# Nanobody variants against an Hpt domain-containing protein

The target is an Hpt domain-containing protein from Eubacteriales.

Target sequence: MTIKQCYQAMGADFEEIFQRIPSEAMIRKFAVKFPEDKSFAELTKALEQGDVETAFRAAHTIKGLCLTLGFSHLTAPASELTELLRAGRLDGSEALYDQLAQAYNRTVELLRAVD

Starting nanobody, numbered sequentially rather than by an antibody scheme: EVQLLESGGGEVQPGGSLRLSCAASGFTLSSRTVSWYRQAPGKQREWVSTIRYDGSTEYAESVKGRFTISRDNAKNTLYLQMSSLRAEDTAVYYCARKRLGQQNIRNPASYSVWGQGTLVTVKP

Backbone model:
């Protein structure tokens, strides 16, 4: 599939990122590298270990990447999770992590199907 | 609504094989640490096996070499392949999801989501 079709399938707004990066080829180049970023794996590890500070930094990085790439479907749960972790709260974070993990895995699967 | 649903239990001859399944809904199985537990008649619930978020596995000594834990991410399903079954393996088998931040995989208190169980009976 094309990168434009991929954005559509994940529920992101391709036109928004195209206004900022008016090159489909460049958007594709940046977006297909998203699965290579280690921040989600670090978030998972930190949460499993109860390391709230490291989890916060990982979630904050994921939020920033999603804003840059226009992955609005990930930005919302990543932003909420970032705020809970900023407050030092592991307890409220499981449901937001589960939401983010489901959306993240779907996004990675779609990006790997880009030509 | 996070849920776990076990299936595949039944009666089997000694030395036989059986595969248990645990269907997960409301979360991504491969992003969490999940375990099999069992409870034999008159005994406490005991840990059987764990697969961690990173894919690493651990087994109780009593099942090591006979049982294999695995998962199918496409089906969001956890498995326990049991072979060389013995009468002592007769139990209700449960799958469970570990709480984030809990370290002791062998303590039932580390788990917040449990299935309802599936019965395995090894007949003489």
């Amino acid at each position: 599939m094309t990168i434009k079709q991929c954005y559509q399938a994940m529920g992101a707004d391709f036109e928004e990122i195209f206004q900022r990066i008016p090159s489909e080829a460049m958007i594709r180049k940046f977006a297909v590298k998203f699965p290579e970023d280690k921040s989600f794996a670090e978030l998972t590890k930190a949460l499993e270990q109860g390391d709230v500070e490291t989890a916060f930094r990982a979630a904050h990085t994921i939020k920033g990447l999603c804003l840059t790439l226009g992955f609005s479907h990930l930005t919302a749960p990543a932003s909420e999770l970032t705020e809970l972790l900023r407050a030092g709260r592991l307890d409220g974070s499981e449901a937001l992590y589960d939401q983010l993990a489901q959306a993240y895995n779907r996004t990675v699967e779609l990006l790997r199907a880009v030509d | 609504e996070v849920q776990l649903l076990e299936s595949g239990g039944g009666e089997v001859q000694p030395g036989g094989s059986l595969r248990l399944s645990c269907a997960a809904s409301g979360f991504t199985l491969s992003s969490r640490t999940v375990s099999w537990y069992r409870q034999a008649p008159g005994k406490q619930r005991e840990w059987v096996s764990t697969i961690r978020y990173d894919g690493s596995t651990e087994y109780a000594e009593s099942v090591k070499g006979r049982f294999t834990i695995s998962r199918d991410n496409a089906k969001n399903t956890l498995y326990l392949q049991m072979s060389s079954l013995r009468a002592e393996d007769t139990a209700v088998y449960y799958c469970a999801r570990k709480r984030l931040g809990q370290q002791n995989i062998r303590n039932p208190a580390s788990y917040s989501v449990w299935g309802q169980g599936t019965l395995v009976t090894v007949k003489p």

All structures and outcomes here are computed predictions, and none has been checked by experiment.

## 1. p.Thr28Ser + p.Leu100Trp

In the starting nanobody, our first baseline, Thr28 in CDR1 grazes target Ala101, Gln102 and Asn105, while Leu100 in CDR3 rests on target Leu47, Glu48 and Glu94. The variant is predicted to underperform the baseline badly.

Ser28 hydrogen-bonds to target Asn105 and Trp100 reaches target Tyr97, but the salt bridge from binder Arg32 to target Glu48 disappears, along with backbone bonds from binder Ser31 and Gly101. The bulky indole may displace its neighbours.

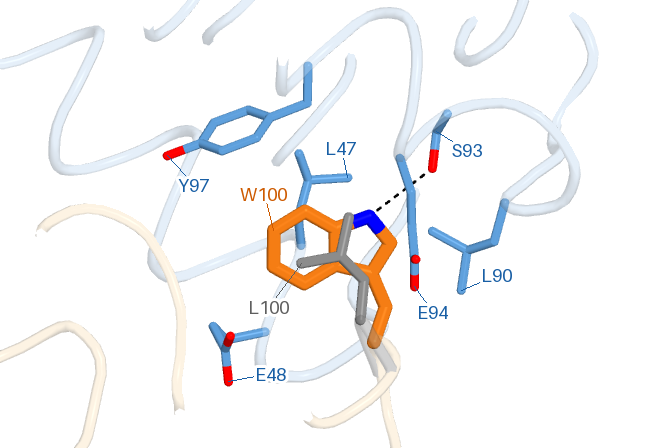
p.Leu100Trp, with the old side chain gray, the new one orange, and target residues including Leu47, Glu48 and Tyr97 blue. Each close-up shows one of several predicted models, with close polar atoms joined by dashes; the text counts only contacts that most of the models share.

## 2. p.Arg97Lys + p.Arg99Lys

In CDR3, Arg97 forms salt bridges with target Glu94 and Asp98, while Arg99 only brushes that glutamate. Predicted binding drops steeply.

No reliable binding pose emerges. Lysine keeps the charge, so arginine's broad, hydrogen-bonding tip may matter, though neither substitution is tested alone.

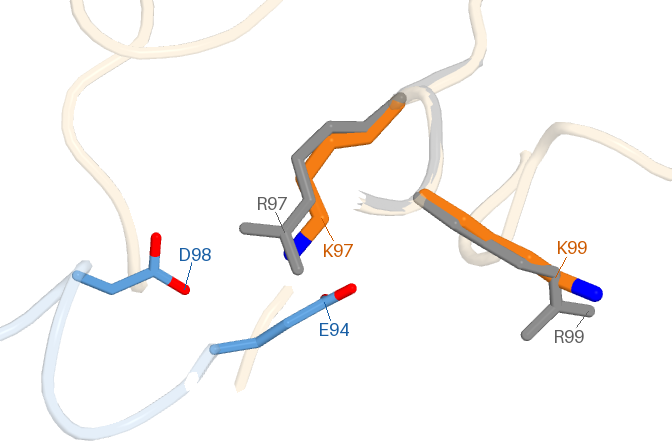
p.Arg97Lys + p.Arg99Lys overlaid on the baseline pose, beside target Glu94 and Asp98.

## 3. p.Lys98Arg + p.Gly101Tyr

Binder Lys98 pairs with target Glu48, and binder Gly101 bonds backbone to backbone with target Leu47 and Glu48. This variant is expected to bind far more weakly than the baseline.

Arg98 keeps the salt bridge. Tyr101 leans on target Leu47 and Leu90 but loses the backbone bonds, and binder Phe27 leaves target Asp98. The loop may need glycine to approach so closely.

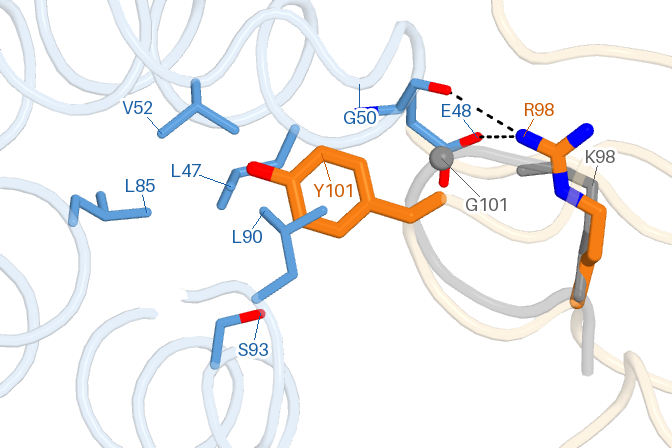
p.Lys98Arg + p.Gly101Tyr near target Leu47, Glu48 and Leu90.

## 4. p.Leu100Phe

Binder Leu100 lies against target Leu47, Glu48 and Glu94, its backbone bonding to the last. Against the baseline, the variant roughly ties on predicted affinity and is not kept.

Phe100 adds target Ser93 and Tyr97, but the pose changes and its backbone bond moves to target Glu48. The rearrangement may offset the extra contact.

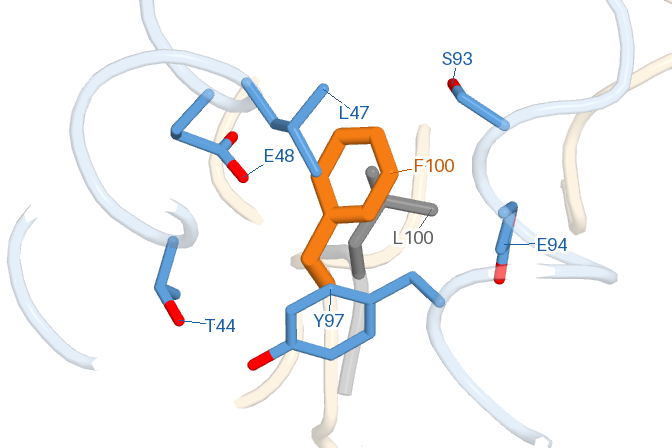
p.Leu100Phe near target Leu47, Glu48 and Tyr97, with the old binder overlaid on the new pose.

## 5. p.Leu100Lys + p.Gly101Tyr

Binder Leu100 and Gly101 both hold target Leu47 and Glu48, through packing and backbone bonds respectively. Modelled binding suffers severely.

The variant has no dependable pose, so contacts cannot explain the result. A charge in a partly nonpolar site and the loss of glycine are both plausible causes.

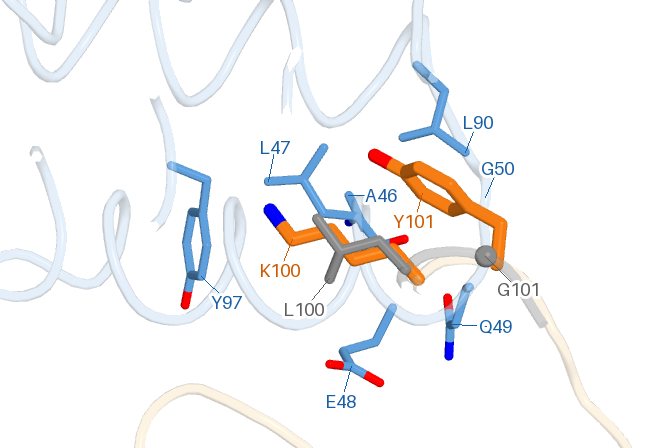
p.Leu100Lys + p.Gly101Tyr overlaid on the baseline pose, near target Leu47, Glu48 and Tyr97.

## 6. p.Gly26Ser + p.Tyr53Glu

Gly26 in CDR1 skims target Asp98 and Gln102, while Tyr53 in CDR2 covers target Thr44, Lys45 and Glu48. The binder is predicted to underperform the baseline.

Ser26 stays peripheral. Glu53 retains packing only with target Thr44 and brings a negative charge close to target Glu48, which probably repels it.

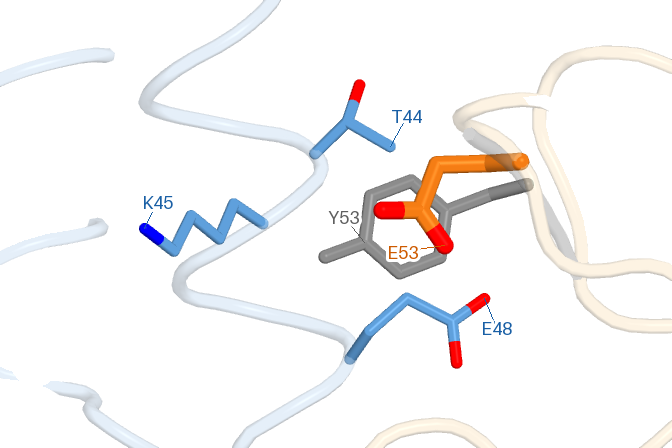
p.Tyr53Glu beside target Thr44, Lys45 and Glu48.

## 7. p.Thr33Val + p.Leu100Val

Thr33 in CDR1 hydrogen-bonds to target Glu48, which binder Leu100 also touches. Computed binding falls sharply.

No trustworthy pose is found. Valine lacks both threonine's hydroxyl and leucine's reach, and either loss could matter.

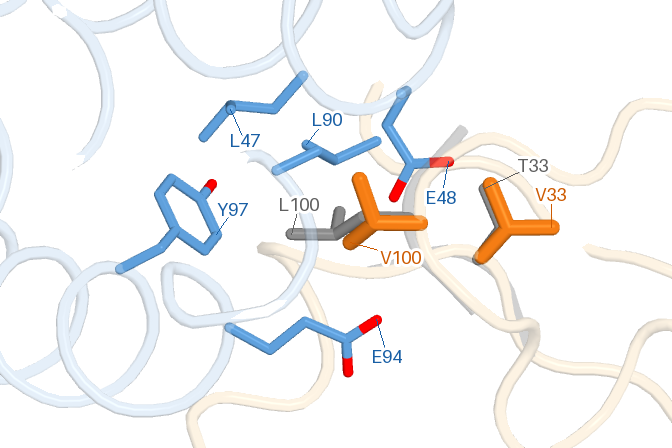
p.Thr33Val + p.Leu100Val overlaid on the baseline pose, near target Leu47, Glu48 and Glu94.

## 8. p.Ser31Leu + p.Gln103Leu

Ser31 in CDR1 hydrogen-bonds to target Tyr97 and Asn105, and Gln103 in CDR3 to the backbone of target Glu48. This variant is predicted to bind more strongly and becomes the baseline.

Leu31 keeps the backbone bond to target Tyr97 and settles against target Phe40 and Ala101, while Leu103 meets target Gln49. Burying nonpolar surface probably repays the lost hydrogen bonds, though the credit cannot be divided.

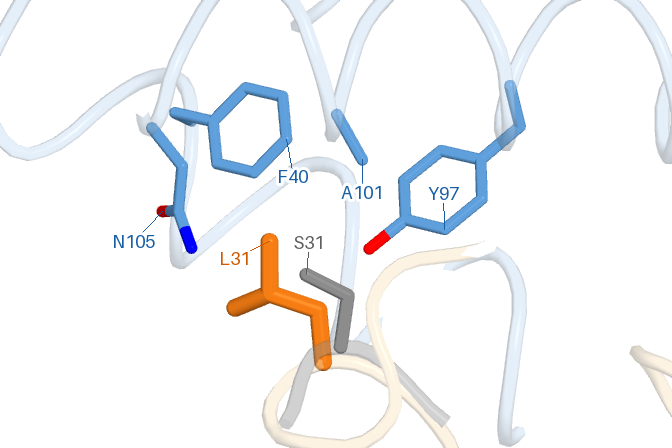
p.Ser31Leu among target Phe40, Tyr97, Ala101 and Asn105.

## 9. p.Thr33Tyr + p.Tyr53Ile

Binder Thr33 bonds to target Glu48, and binder Tyr53 spans target Thr44, Lys45 and Glu48. The variant loses heavily to the baseline on predicted affinity.

Tyr33 presses on target Glu48, bonding only through its backbone, and Ile53 misses target Lys45. Binder Gly101 also loses its bond to that glutamate, suggesting a disturbed fit around it.

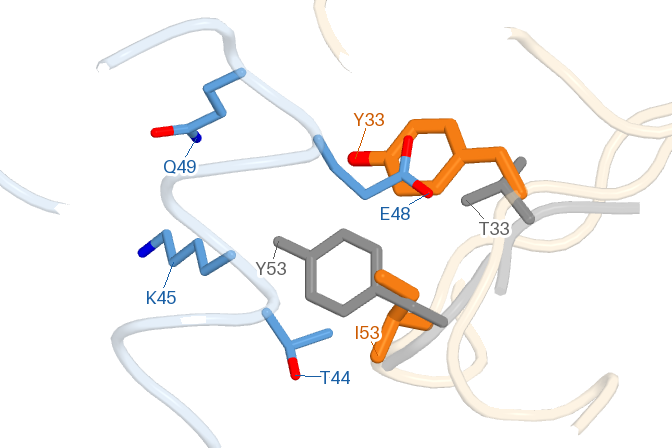
p.Thr33Tyr + p.Tyr53Ile beside target Thr44, Lys45, Glu48 and Gln49.

## 10. p.Lys98Tyr

Binder Lys98 makes a salt bridge with target Glu48. With tyrosine there, predicted binding suffers greatly.

Tyr98 hardly reaches target Glu48 or Glu94, and binder Leu103 slips off target Gln49. This acidic site appears to need a positive partner.

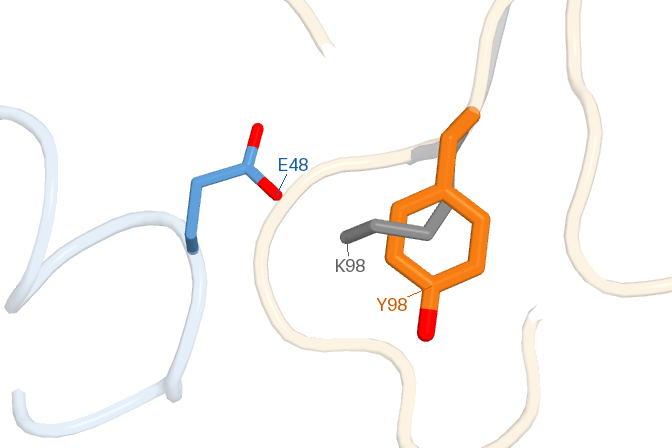
p.Lys98Tyr beside target Glu48.

## 11. p.Arg32Leu

Arg32 in CDR1 forms salt bridges with target Glu48, Glu94 and Asp98 and lies against target Tyr97. The modelled binder falls far short of the baseline.

Leu32 touches only target Thr44 and Glu48, and surrounding contacts reshuffle. New hydrogen bonds elsewhere apparently cannot replace a charge that links acidic residues on two target helices.

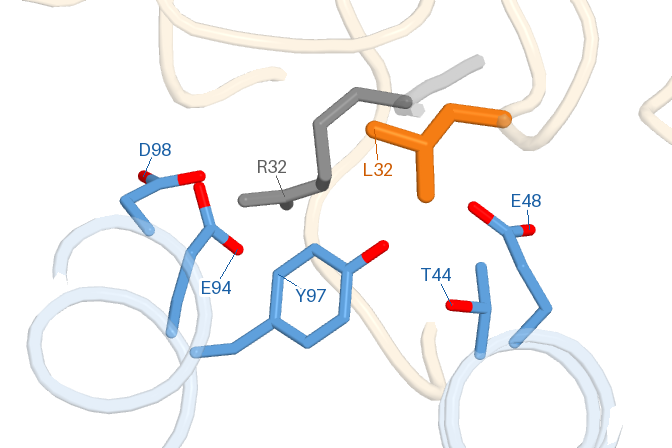
p.Arg32Leu near target Glu48, Glu94, Tyr97 and Asp98.

## 12. p.Phe27Leu

Phe27 in CDR1 rests against target Asp98. Given leucine instead, predicted binding drops.

Leu27 makes only glancing contact with that aspartate, so the larger ring probably fills the space better.

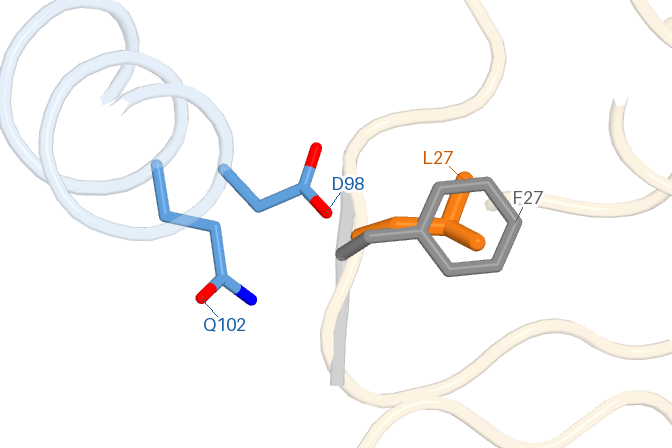
p.Phe27Leu beside target Asp98 and Gln102.

## 13. p.Leu100Phe

This substitution returns in a baseline carrying Leu31 and Leu103, where binder Leu100 touches target Leu47, Glu48, Glu94 and Tyr97. The variant is expected to bind more strongly and becomes the baseline.

Phe100 keeps those contacts and the backbone bond to target Glu94, while binder Lys98 gains a bond to the backbone of target Glu48. The ring may fill the site more snugly; the tie in variant 4 suggests that this benefit depends on context.

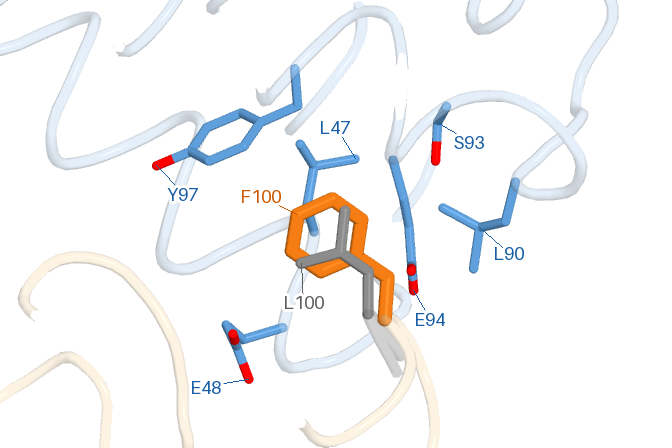
p.Leu100Phe among target Leu47, Glu48, Glu94 and Tyr97.

## 14. p.Tyr53Ser

Binder Tyr53 lies across target Thr44, Lys45 and Glu48. The variant loses by a wide margin on computed affinity.

Ser53 leaves that patch and merely grazes target Glu94, while binder Phe27 and Arg32 lose packing contacts. The ring probably helps seat the whole nanobody.

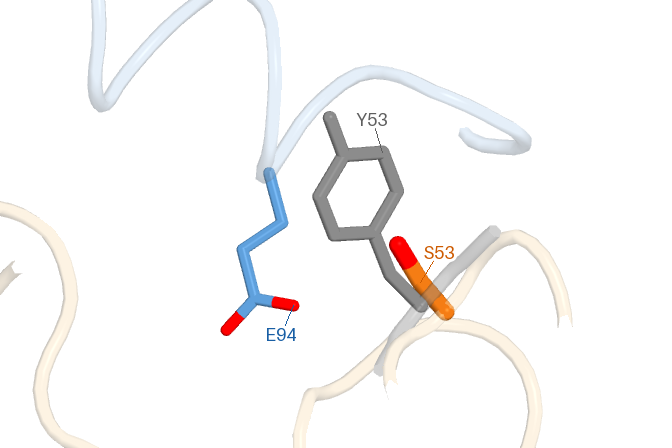
p.Tyr53Ser near target Glu94, with the old binder overlaid on the new pose.

## 15. p.Phe100Pro + p.Leu103Thr

Binder Phe100 sits among target Leu47, Glu48, Glu94 and Tyr97, and binder Leu103 touches target Gln49. Predicted binding suffers badly.

Pro100 touches only target Glu94, without the backbone bond, and Thr103 finds no lasting contact. Binder Thr33 and Lys98 also lose hydrogen bonds to target Glu48. Both substitutions may loosen CDR3.

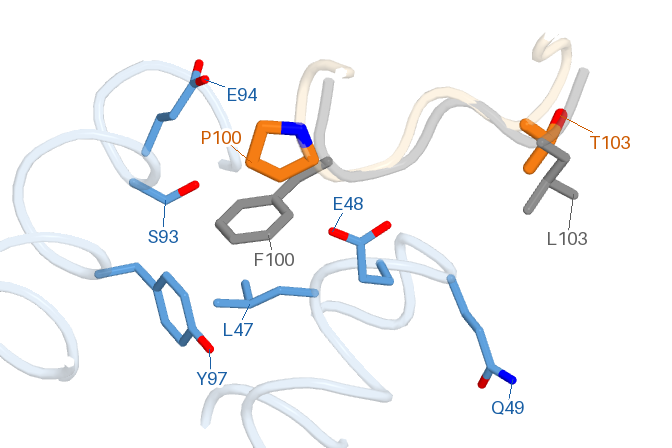
p.Phe100Pro + p.Leu103Thr near target Glu48, Gln49, Glu94 and Tyr97.

## 16. p.Gly26Arg

In this baseline, the backbone of binder Gly26 hydrogen-bonds to target Gln102. The variant is predicted to perform far worse.

Arg26 loses that bond and makes no stable target contact. Glycine may allow a backbone shape that arginine disfavours, but contacts alone hardly explain so large a drop.

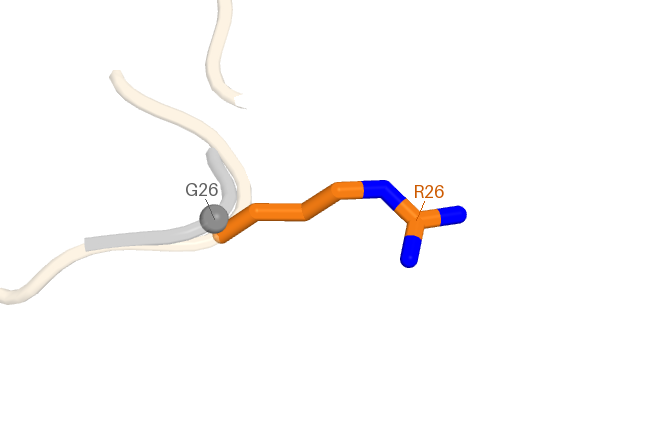
p.Gly26Arg, with the old binder overlaid on the new pose and no target residue close enough to draw.

## 17. p.Thr28Val + p.Leu31Phe

Binder Thr28 skims target Ala101, Gln102 and Asn105, while binder Leu31 now rests only on target Phe40. Predicted binding rises, and both substitutions join the baseline.

Val28 packs against the residues threonine only skimmed, Phe31 spans target Phe40, Ala101, Tyr104 and Asn105, and binder Phe100 gains target Leu90. Together, the substitutions seem to cover this helical surface more fully.

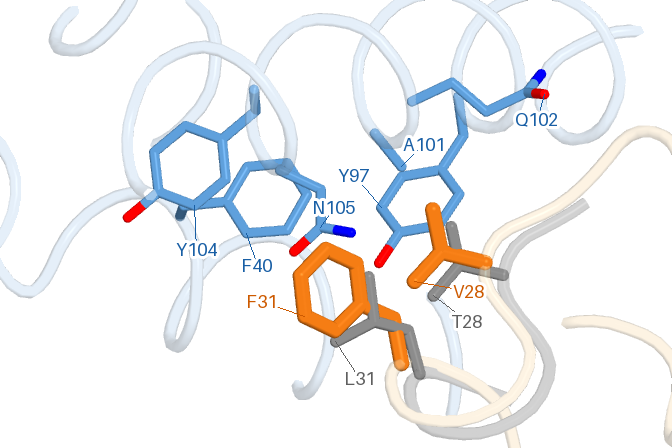
p.Thr28Val + p.Leu31Phe beside target Phe40, Ala101, Tyr104 and Asn105.

## 18. p.Phe100Pro

Binder Phe100 contacts target Leu47, Glu48, Leu90, Glu94 and Tyr97. The proline variant is expected to bind more weakly than the baseline.

Pro100 again touches only target Glu94. Proline has neither the ring's reach nor a backbone NH to donate, which probably explains the lost packing and hydrogen bond.

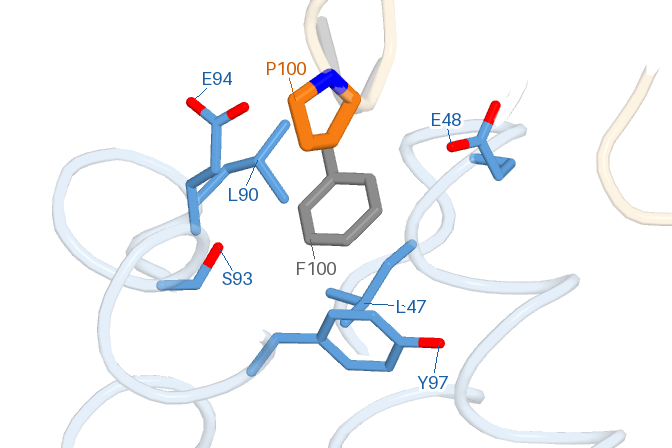
p.Phe100Pro among target Leu47, Leu90, Glu94 and Tyr97.

## 19. p.Phe31Ile + p.Thr33Asn

Binder Phe31 covers target Phe40, Ala101, Tyr104 and Asn105, and binder Thr33 bonds to target Glu48 through both backbone and side chain. The variant loses to the baseline on predicted affinity.

Ile31 reaches only target Phe40 and Tyr97, Asn33 loses the side-chain bond, and binder Val28 leaves target Asn105. Either substitution could be responsible.

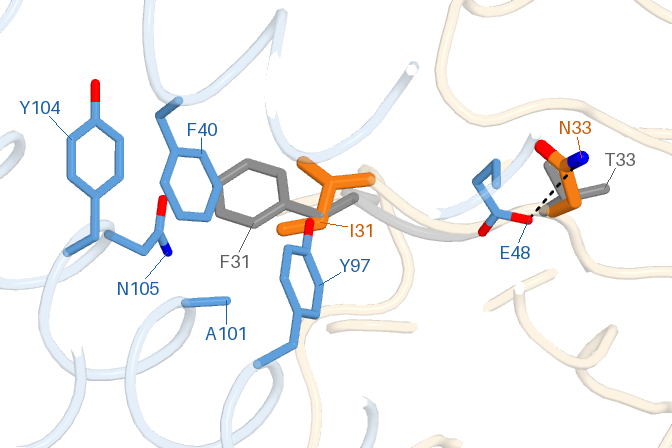
p.Phe31Ile + p.Thr33Asn near target Phe40, Glu48, Tyr97 and Tyr104.

## What this target wants from a binder

The best design is variant 17, which carries p.Thr28Val + p.Ser31Phe + p.Leu100Phe + p.Gln103Leu relative to the start. It is predicted to bind far better than the starting nanobody, with a confidently modelled interface.

Final sequence: EVQLLESGGGEVQPGGSLRLSCAASGFVLSFRTVSWYRQAPGKQREWVSTIRYDGSTEYAESVKGRFTISRDNAKNTLYLQMSSLRAEDTAVYYCARKRFGQLNIRNPASYSVWGQGTLVTVKP

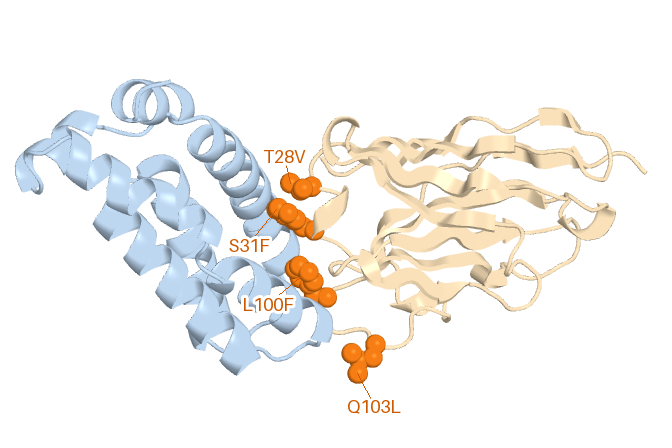
The final complex, with the target pale blue, the binder pale orange and side chains that differ from the start as orange spheres.

The predictions favor a positive core, with binder Arg32, Arg97 and Lys98 facing the acidic cluster of target Glu48, Glu94 and Asp98. Hydrogen bonds from binder Thr33 and Gly101 further secure target Glu48.

Around that core, they favor aromatic binder residues: Phe27 on target Asp98, Phe31 by target Phe40 and Tyr104, Tyr53 across target Thr44 and Lys45, and Phe100 by target Leu47 and Tyr97. Nonpolar Val28 and Leu103 suit the binder's edges, although they, like Phe31, arrive only in paired substitutions.

In the binder, the predictions argue against removing the core charges, shrinking the rings or placing proline at position 100. They also discourage replacing Gly26 and, on paired evidence only, replacing Thr33 or Gly101 or setting an acidic side chain beside target Glu48.